User: Which surface does this 79-residue minibinder cover on its target, large ribosomal subunit protein uL10 from Candidatus Gottesmanbacteria?

Target: MATQKKIDTVTALTDKITRAKAIVLADYRGLKHKQLEELRKLLKKVEGEFIITKNRLLRRSLGDKAQTLDASLADVTATLFAYADEVAPLKELLKFFKTAGVGRTKAGLLGTNALTEEDVTRLALLPAKNVLLGQLVGQLNAPIQGLHYALSWNINKLVWALNAVKEKRG

Starting binder: SRRIRRLTRKVIRLLKRILKTLMSKDAKSPRMRRIRRRLIRKAMRTARRLIKATDKAGSRRGKRIAETFFVQILVFAML

The predicted pose of the binder on its target:
């Protein structure tokens, strides 16, 4: 029988998992207490949260989703929750780890989609969601049908069209 | 390579289907969201296989193209 404290922890984590648009597991070893406080303040500005819990409690809170993240739950684990922009908290976390010289991201979830460690790295390279949506609207100057047409092209033309949407008009 | 071409065609087909679900009049319905989620999962798996295949083949340009497909799938997943 789980203690009341453990039940409360699982309940709180389950709520956060439900509310989050993206979740990223991380190894935070080497961060000092002051650094962790600084990280929490930075993440709050972008509606992110960084929570350290025991893997067993986190696994229970994830439920069925834990299977896809099982390898990442093996060692010391913290959980990044992104509540508004799926990408901005992840960018801040990775920047913080780079500056601190410690820490690394593991696997994650984008909504209900499981992300490998490599996928998380790729996600971090995207512009923030509000910037990305603005780029799509502003740079295309065209309805979604233009992107649909680009997807009908061969590989080279599709790459060119997608790059032009993100970086240049084309 | 025949495998790279096959995987590329599959990713493109899945991206087109995902886009169609976003353009549907019932795009916000629970049913359409479930279909789109399944298509996104399939597209992510296929794009990962394509990235690995192009990497094994030593094609930096092919790998870059495959990663661009993965980026587009991520964009769709956030819409």
């Amino acid at each position: 029988m789980a203690t009341q404290k453990k039940i409360d922890t699982v309940t709180a984590l389950t709520d956060k998992i439900t509310r989050a648009k993206a979740i990223v597991l991380a190894d935070y070893r080497g961060l000092k207490h002051k650094q962790l406080e600084e990280l929490r303040k930075l993440l709050k500005k972008v509606e992110g949260e960084f929570i350290i819990t025991k893997n067993r409690l986190l696994r229970r809170s994830l439920g069925d989703k834990a299977q896809t993240l099982d390898a990442s739950l093996a060692d010391v684990t913290a959980t990044l929750f992104a509540y508004a922009d799926e990408v901005a908290p992840l960018k801040e976390l990775l920047k913080f780890f780079k500056t601190a010289g410690v820490g690394r991201t593991k696997a994650g979830l984008l909504g209900t989609n499981a992300l490998t460690e490599e996928d998380v790295t790729r996600l971090a390279l995207l512009p923030a969601k509000n910037v990305l949506l603005g780029q799509l609207v502003g740079q295309l100057n065209a309805p979604i049908q233009g992107l649909h047409y680009a997807l009908s092209w061969n590989i080279n033309k599709l790459v060119w069209a997608l790059n032009a949407v993100k970086e240049k008009r084309g | 390579s025949r495998r790279i071409r096959r995987l590329t065609r599959k990713v493109i087909r899945l991206l087109k289907r995902i886009l169609k679900t976003l353009m549907s009049k019932d795009a916000k319905s629970p049913r359409m969201r479930r279909i789109r989620r399944r298509l996104i999962r399939k597209a992510m798996r296929t794009a990962r296989r394509l990235i690995k295949a192009t990497d094994k083949a030593g094609s930096r340009r092919g790998k870059r193209i495959a990663e661009t497909f993965f980026v587009q799938i991520l964009v769709f997943a956030m819409l």

Reply: Its three helices cover a largely helical surface, where target leucines such as Leu123, Leu126 and Leu147 mix with charged residues such as Asp119 and Arg122. Every residue mentioned with a number above 79 is the target's, and the rest are the binder's. All structures and outcomes here are computed, not measured.

User: Tell me whether changing leucine 19 to isoleucine affects binding.

Reply: It doesn't appear to in the predictions, so leucine stays. Leu19, in the binder's first helix, rests against the target's Leu147. Isoleucine keeps that contact and reaches Leu151 as the binder shifts, with no evident benefit.

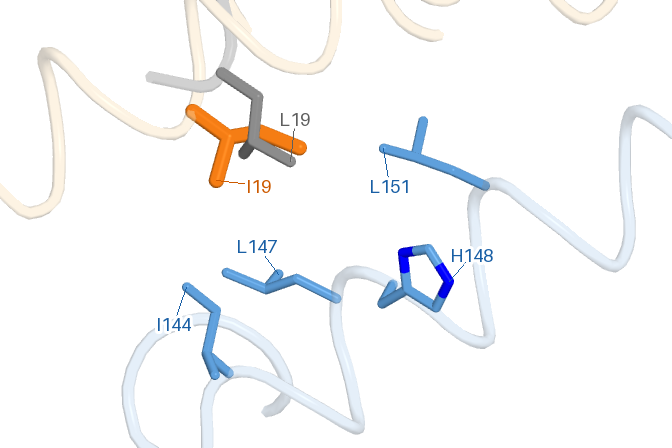
Leucine 19 (gray) to isoleucine (orange), with target Ile144, Leu147, His148 and Leu151 in blue. Dashes in these pictures mark polar contacts in a single prediction; the description keeps to bonds found in a majority of the models.

User: How does binding shift, if at all, with leucine 19 to phenylalanine?

Reply: Predicted binding hardly shifts, and leucine again stays. The ring meets Leu147 just as leucine does, which suggests that this spot accepts several hydrophobic shapes without rewarding extra bulk.

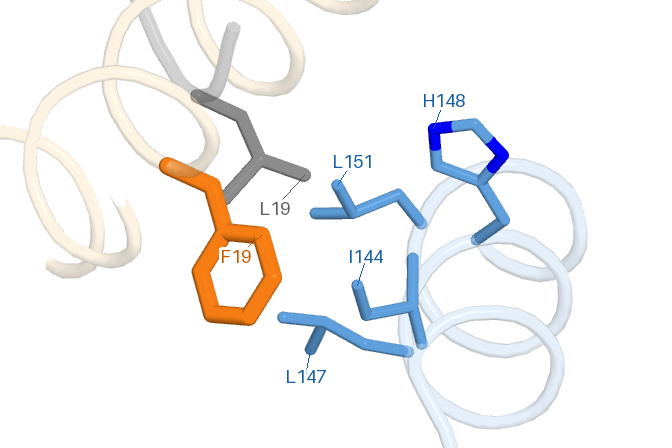
Leucine 19 to phenylalanine, with target Leu147 and Leu151.

User: Would valine 71 to glutamine strengthen the grip?

Reply: Yes, the predicted grip strengthens greatly, making this mutant the best design so far. Both side chains lie against the target's Leu126 from the third helix, while the binder's Glu67 gains a contact with Arg122. Longer, polar glutamine may suit a boundary between oily and charged surfaces, though the contacts don't fully explain so large a gain.

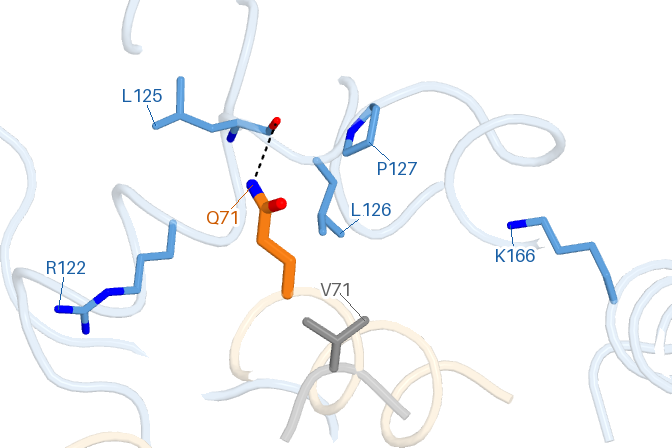
Valine 71 to glutamine, with target Arg122, Leu126 and Pro127.

User: Would methionine 44 to leucine, phenylalanine 76 to isoleucine and methionine 78 to tyrosine together tighten or loosen the grip?

Reply: Loosen it sharply, by prediction, so none is kept. Beforehand, Met44 in the second helix touches the target's Asn113 and Leu115, while in the third Phe76 grazes Leu136 and Met78 sits against Glu86 and Leu110. The mutant cannot be placed reliably on the target, and this result alone cannot single out a cause.

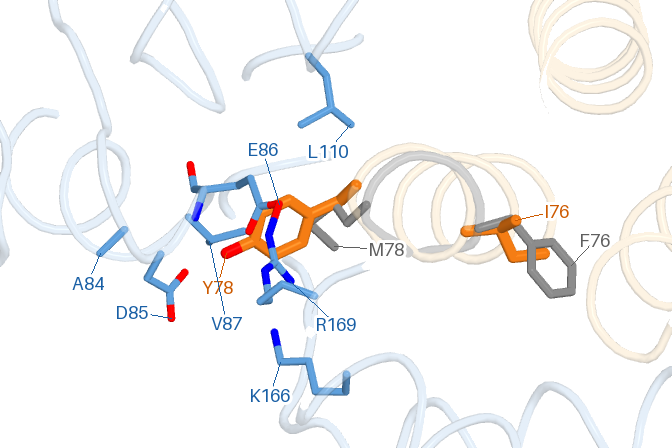
Methionine 78 to tyrosine and phenylalanine 76 to isoleucine, overlaid on the earlier pose, with target Glu86, Val87 and Leu110.

User: Tell me whether leucine 79 to valine affects binding.

Reply: It isn't predicted to, and leucine stays. The binder settles differently, but neither side chain at the chain's end holds a lasting target contact here, which may be why shortening it matters little.

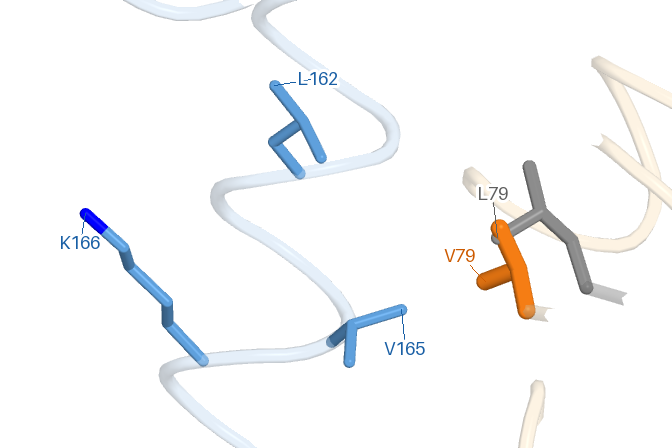
Leucine 79 to valine, with target Leu162, Val165 and Lys166.

User: How does binding shift with isoleucine 12 to arginine, lysine 28 to aspartate and glutamine 72 to phenylalanine?

Reply: Predicted binding shifts upward, and all three changes carry forward. In the third helix, Gln72 only brushes the target's Gln139, whereas Phe72 spreads across Leu132, Gln135, Leu136 and Gln139. Position 12 in the first helix goes from no lasting contact to skimming Gln139 and Leu140, and loop position 28 stays free. The binder also moves, bringing Met78 against Leu123. The ring's contacts stand out, but any of the changes could be responsible.

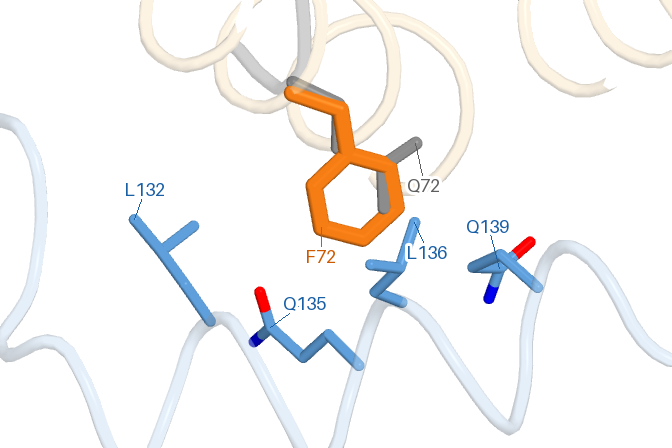
Glutamine 72 to phenylalanine, with target Leu132, Gln135, Leu136 and Gln139.

User: Would turning phenylalanine 72 back to glutamine strengthen the grip?

Reply: No, modelled binding stays roughly where it is, so Phe72 remains. In a shifted pose, glutamine touches Leu136 and hydrogen-bonds to the backbone of the target's Gln135, perhaps making up for the lost ring. The preceding gain therefore doesn't seem to require phenylalanine.

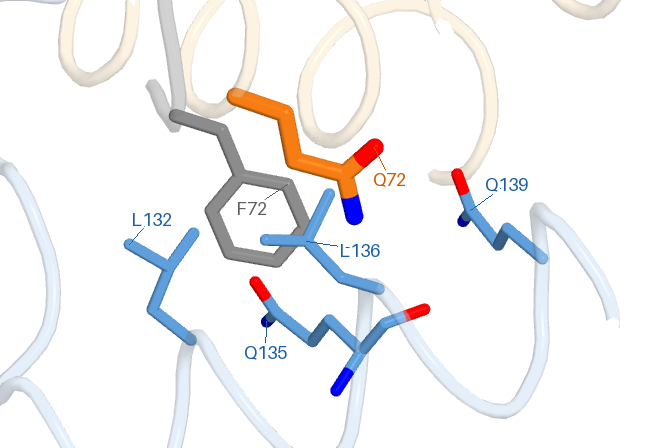
Phenylalanine 72 to glutamine, with target Gln135 and Leu136.

User: Would phenylalanine 70 to tyrosine tighten or loosen the grip?

Reply: Loosen it greatly, the predictions say, and phenylalanine stays. Both rings lie against the target's Asp119 and Arg122 from the third helix, and tyrosine adds a hydrogen bond to Asp119. Elsewhere, Arg37 gains Thr112 while Met44 loses Leu115. Burying a hydroxyl may cost more than the new bond repays, though the contacts leave the size of the drop unexplained.

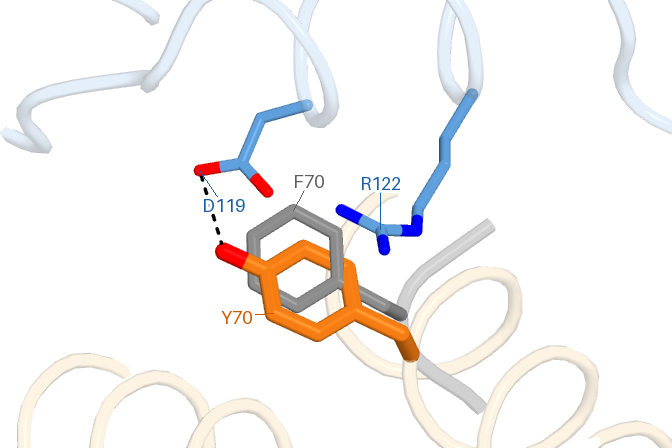
Phenylalanine 70 to tyrosine, with target Asp119 and Arg122.

User: Tell me whether leucine 19 to isoleucine, leucine 74 to isoleucine and leucine 79 to tryptophan affect binding.

Reply: They seem to: predicted binding weakens greatly, and the mutant is dropped. Leu74, in the third helix, nestles among the target's Arg122, Leu123 and Leu126, but isoleucine reaches only Leu110. Glu67 also loses its salt bridge to Arg122. Leu19 and Leu79, which in the current pose touch Leu158 and Val165 respectively, give way to glancing contacts. Isoleucine's branch near the backbone may fit poorly at 74, but that change isn't isolated.

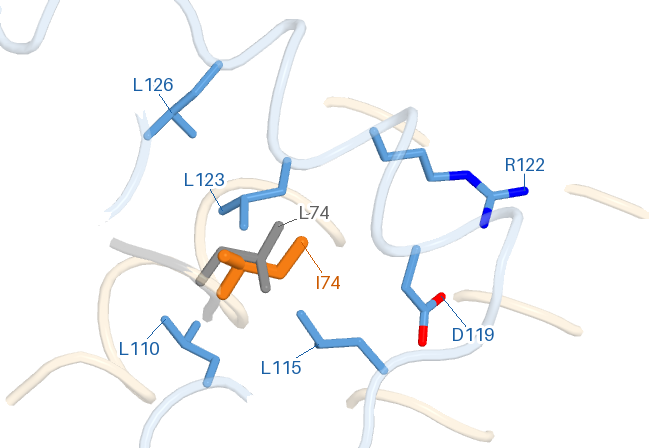
Leucine 74 to isoleucine, with target Leu110, Arg122, Leu123 and Leu126.

User: How does binding shift with leucine 74 to tyrosine alone?

Reply: It shifts downward in the predictions, so leucine stays. Tyrosine keeps Arg122 and Leu123, adds Leu110 and hydrogen-bonds to Asp119, but gives up Leu126. Meanwhile the Glu67 salt bridge breaks and Phe70 leaves Asp119. The larger side chain seems to win contacts at its neighbors' expense.

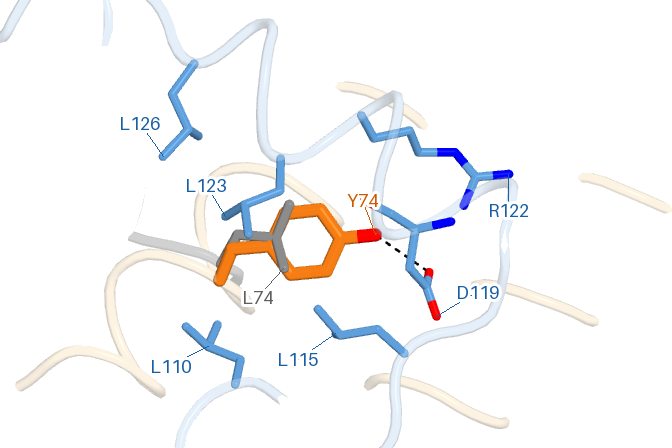
Leucine 74 to tyrosine, with target Leu110, Asp119, Arg122 and Leu123.

User: Would arginine 41 to threonine with leucine 74 to phenylalanine strengthen the grip?

Reply: No, the computed grip weakens, and neither is kept. Position 41, in the second helix, only grazes the target's Asn113 either way. Phe74 keeps leucine's partners and adds Leu110, but the binder moves: Met44 leaves Asn113, Glu67 no longer rests on Arg122, and Arg48 loses its hydrogen bond to the Ala114 backbone. A poor fit at 74 is again plausible, although threonine may contribute.

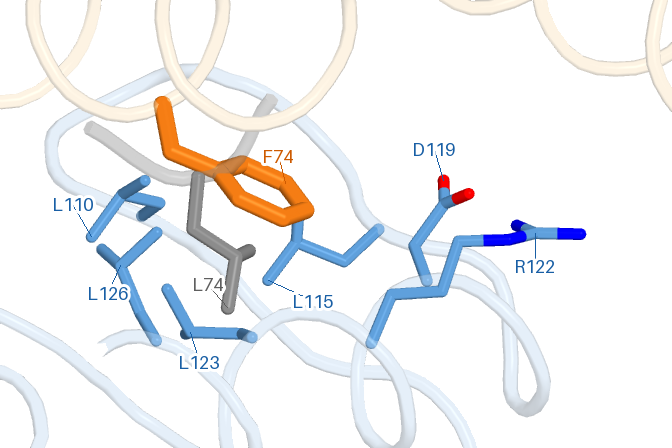
Leucine 74 to phenylalanine, with target Leu110, Arg122, Leu123 and Leu126.

User: Would methionine 78 to tyrosine by itself tighten or loosen the grip?

Reply: Loosen it severely, by prediction, so methionine stays. Met78 fits among the target's Glu86, Val87, Leu110 and Leu123, whereas with tyrosine no dependable bound arrangement emerges. A flexible chain probably fits where a rigid ring cannot. This change could also account for the earlier triple mutant containing it, without clearing the other two changes.

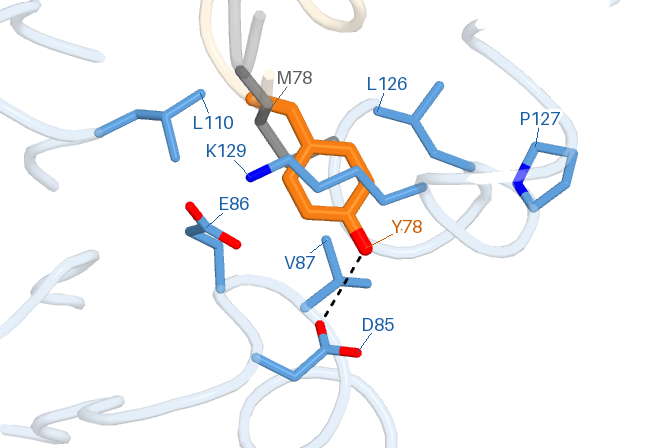
Methionine 78 to tyrosine, with target Glu86, Val87 and Leu110.

User: Tell me whether lysine 25 to leucine, isoleucine 51 to glutamine and threonine 68 to glycine affect binding.

Reply: They seem to: modelled binding is far weaker, and all are discarded. Loop position 25 stays off the target, and position 51 in the second helix makes only faint contacts either way. Gly68 loses threonine's contact with the target's Gln135. As the binder shifts, Met44, Arg48 and Phe70 part from Leu115, Thr116 and Asp119 respectively. Glycine may destabilize the third helix, but its share is uncertain.

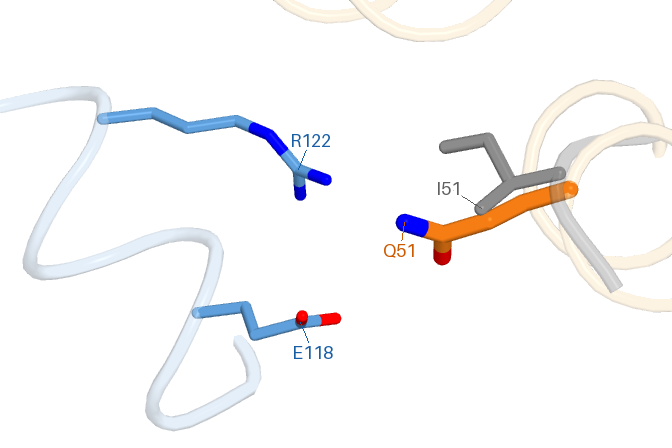
Isoleucine 51 to glutamine, with the old binder overlaid on the new pose beside target Glu118 and Arg122.

User: How does binding shift with methionine 44 to isoleucine, phenylalanine 69 to tyrosine and phenylalanine 70 to lysine?

Reply: Predicted binding shifts far downward, so the best design so far stands. Tyr69 turns a faint contact with the target's Gln139 into a hydrogen bond. However, Lys70 puts a positive charge beside Arg122, Ile44 loses Leu115 and only skims Asn113, and Arg48 lets go of Ala114, Thr116 and Asp119. Repulsion and lost packing may both contribute.

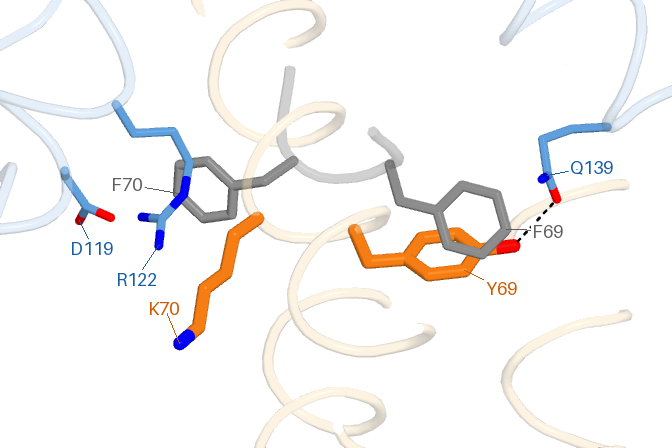
Phenylalanine 70 to lysine and phenylalanine 69 to tyrosine, with target Asp119, Arg122 and Gln139.

User: Would aspartate 28 to asparagine with threonine 68 to lysine strengthen the grip?

Reply: Yes, predicted binding strengthens, and both are kept. Lys68 hydrogen-bonds to the target's Gln135, which threonine simply rests against. Asn28 brushes Tyr149, Ala150, Ser152 and Trp153, where aspartate has no lasting contact. The binder resettles, with Val75 meeting Leu132 and Phe76 meeting Leu136, though Met78 leaves Val87. Lysine's reach or the loop's lost negative charge could help, but their effects aren't separated.

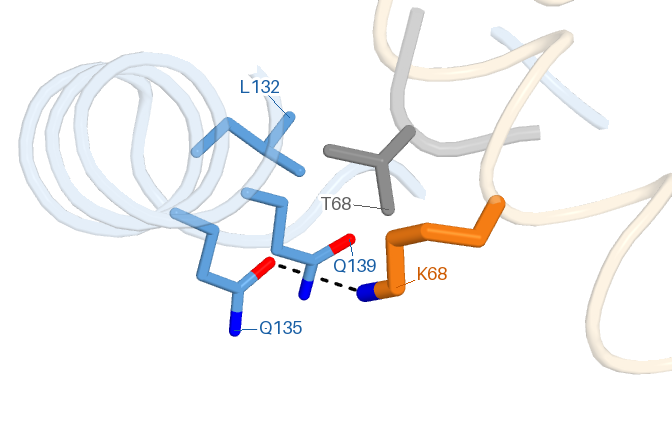
Threonine 68 to lysine, with target Leu132, Gln135 and Gln139.

User: Which design comes out best overall?

Reply: That last mutant, which has a confidently modelled interface and is predicted to bind far better than the start. It carries isoleucine 12 to arginine, lysine 28 to asparagine, threonine 68 to lysine, valine 71 to glutamine and glutamine 72 to phenylalanine.

Final binder: SRRIRRLTRKVRRLLKRILKTLMSKDANSPRMRRIRRRLIRKAMRTARRLIKATDKAGSRRGKRIAEKFFQFILVFAML

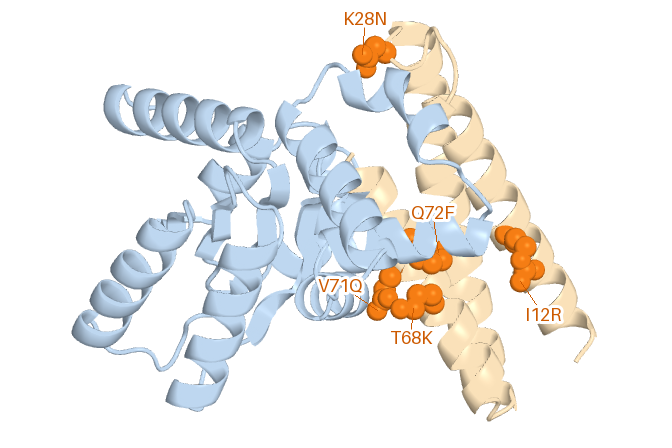
The final complex, with the target pale blue, the binder pale orange and side chains that differ from the start as orange spheres.

User: What does this target want from a binder?

Reply: The predictions favor an interface carried by the third helix, with closely fitted hydrophobic side chains: Phe70 against the target's Asp119 and Arg122, Leu74 among Arg122, Leu123 and Leu126, and flexible Met78 by Glu86 and Leu110. Around them they favor long polar side chains, most clearly Gln71 and possibly Lys68. The best design also holds salt bridges from Arg48 to Asp119 and Glu67 to Arg122, with Met44 against Asn113 and Leu115.

Positions 19 and 72 look more tolerant. The predictions argue against tyrosine at 70, 74 or 78 and, less certainly because other changes accompany them, against lysine at 70, glycine at 68, and isoleucine or phenylalanine at 74. An added hydrogen bond does not by itself mean better predicted binding.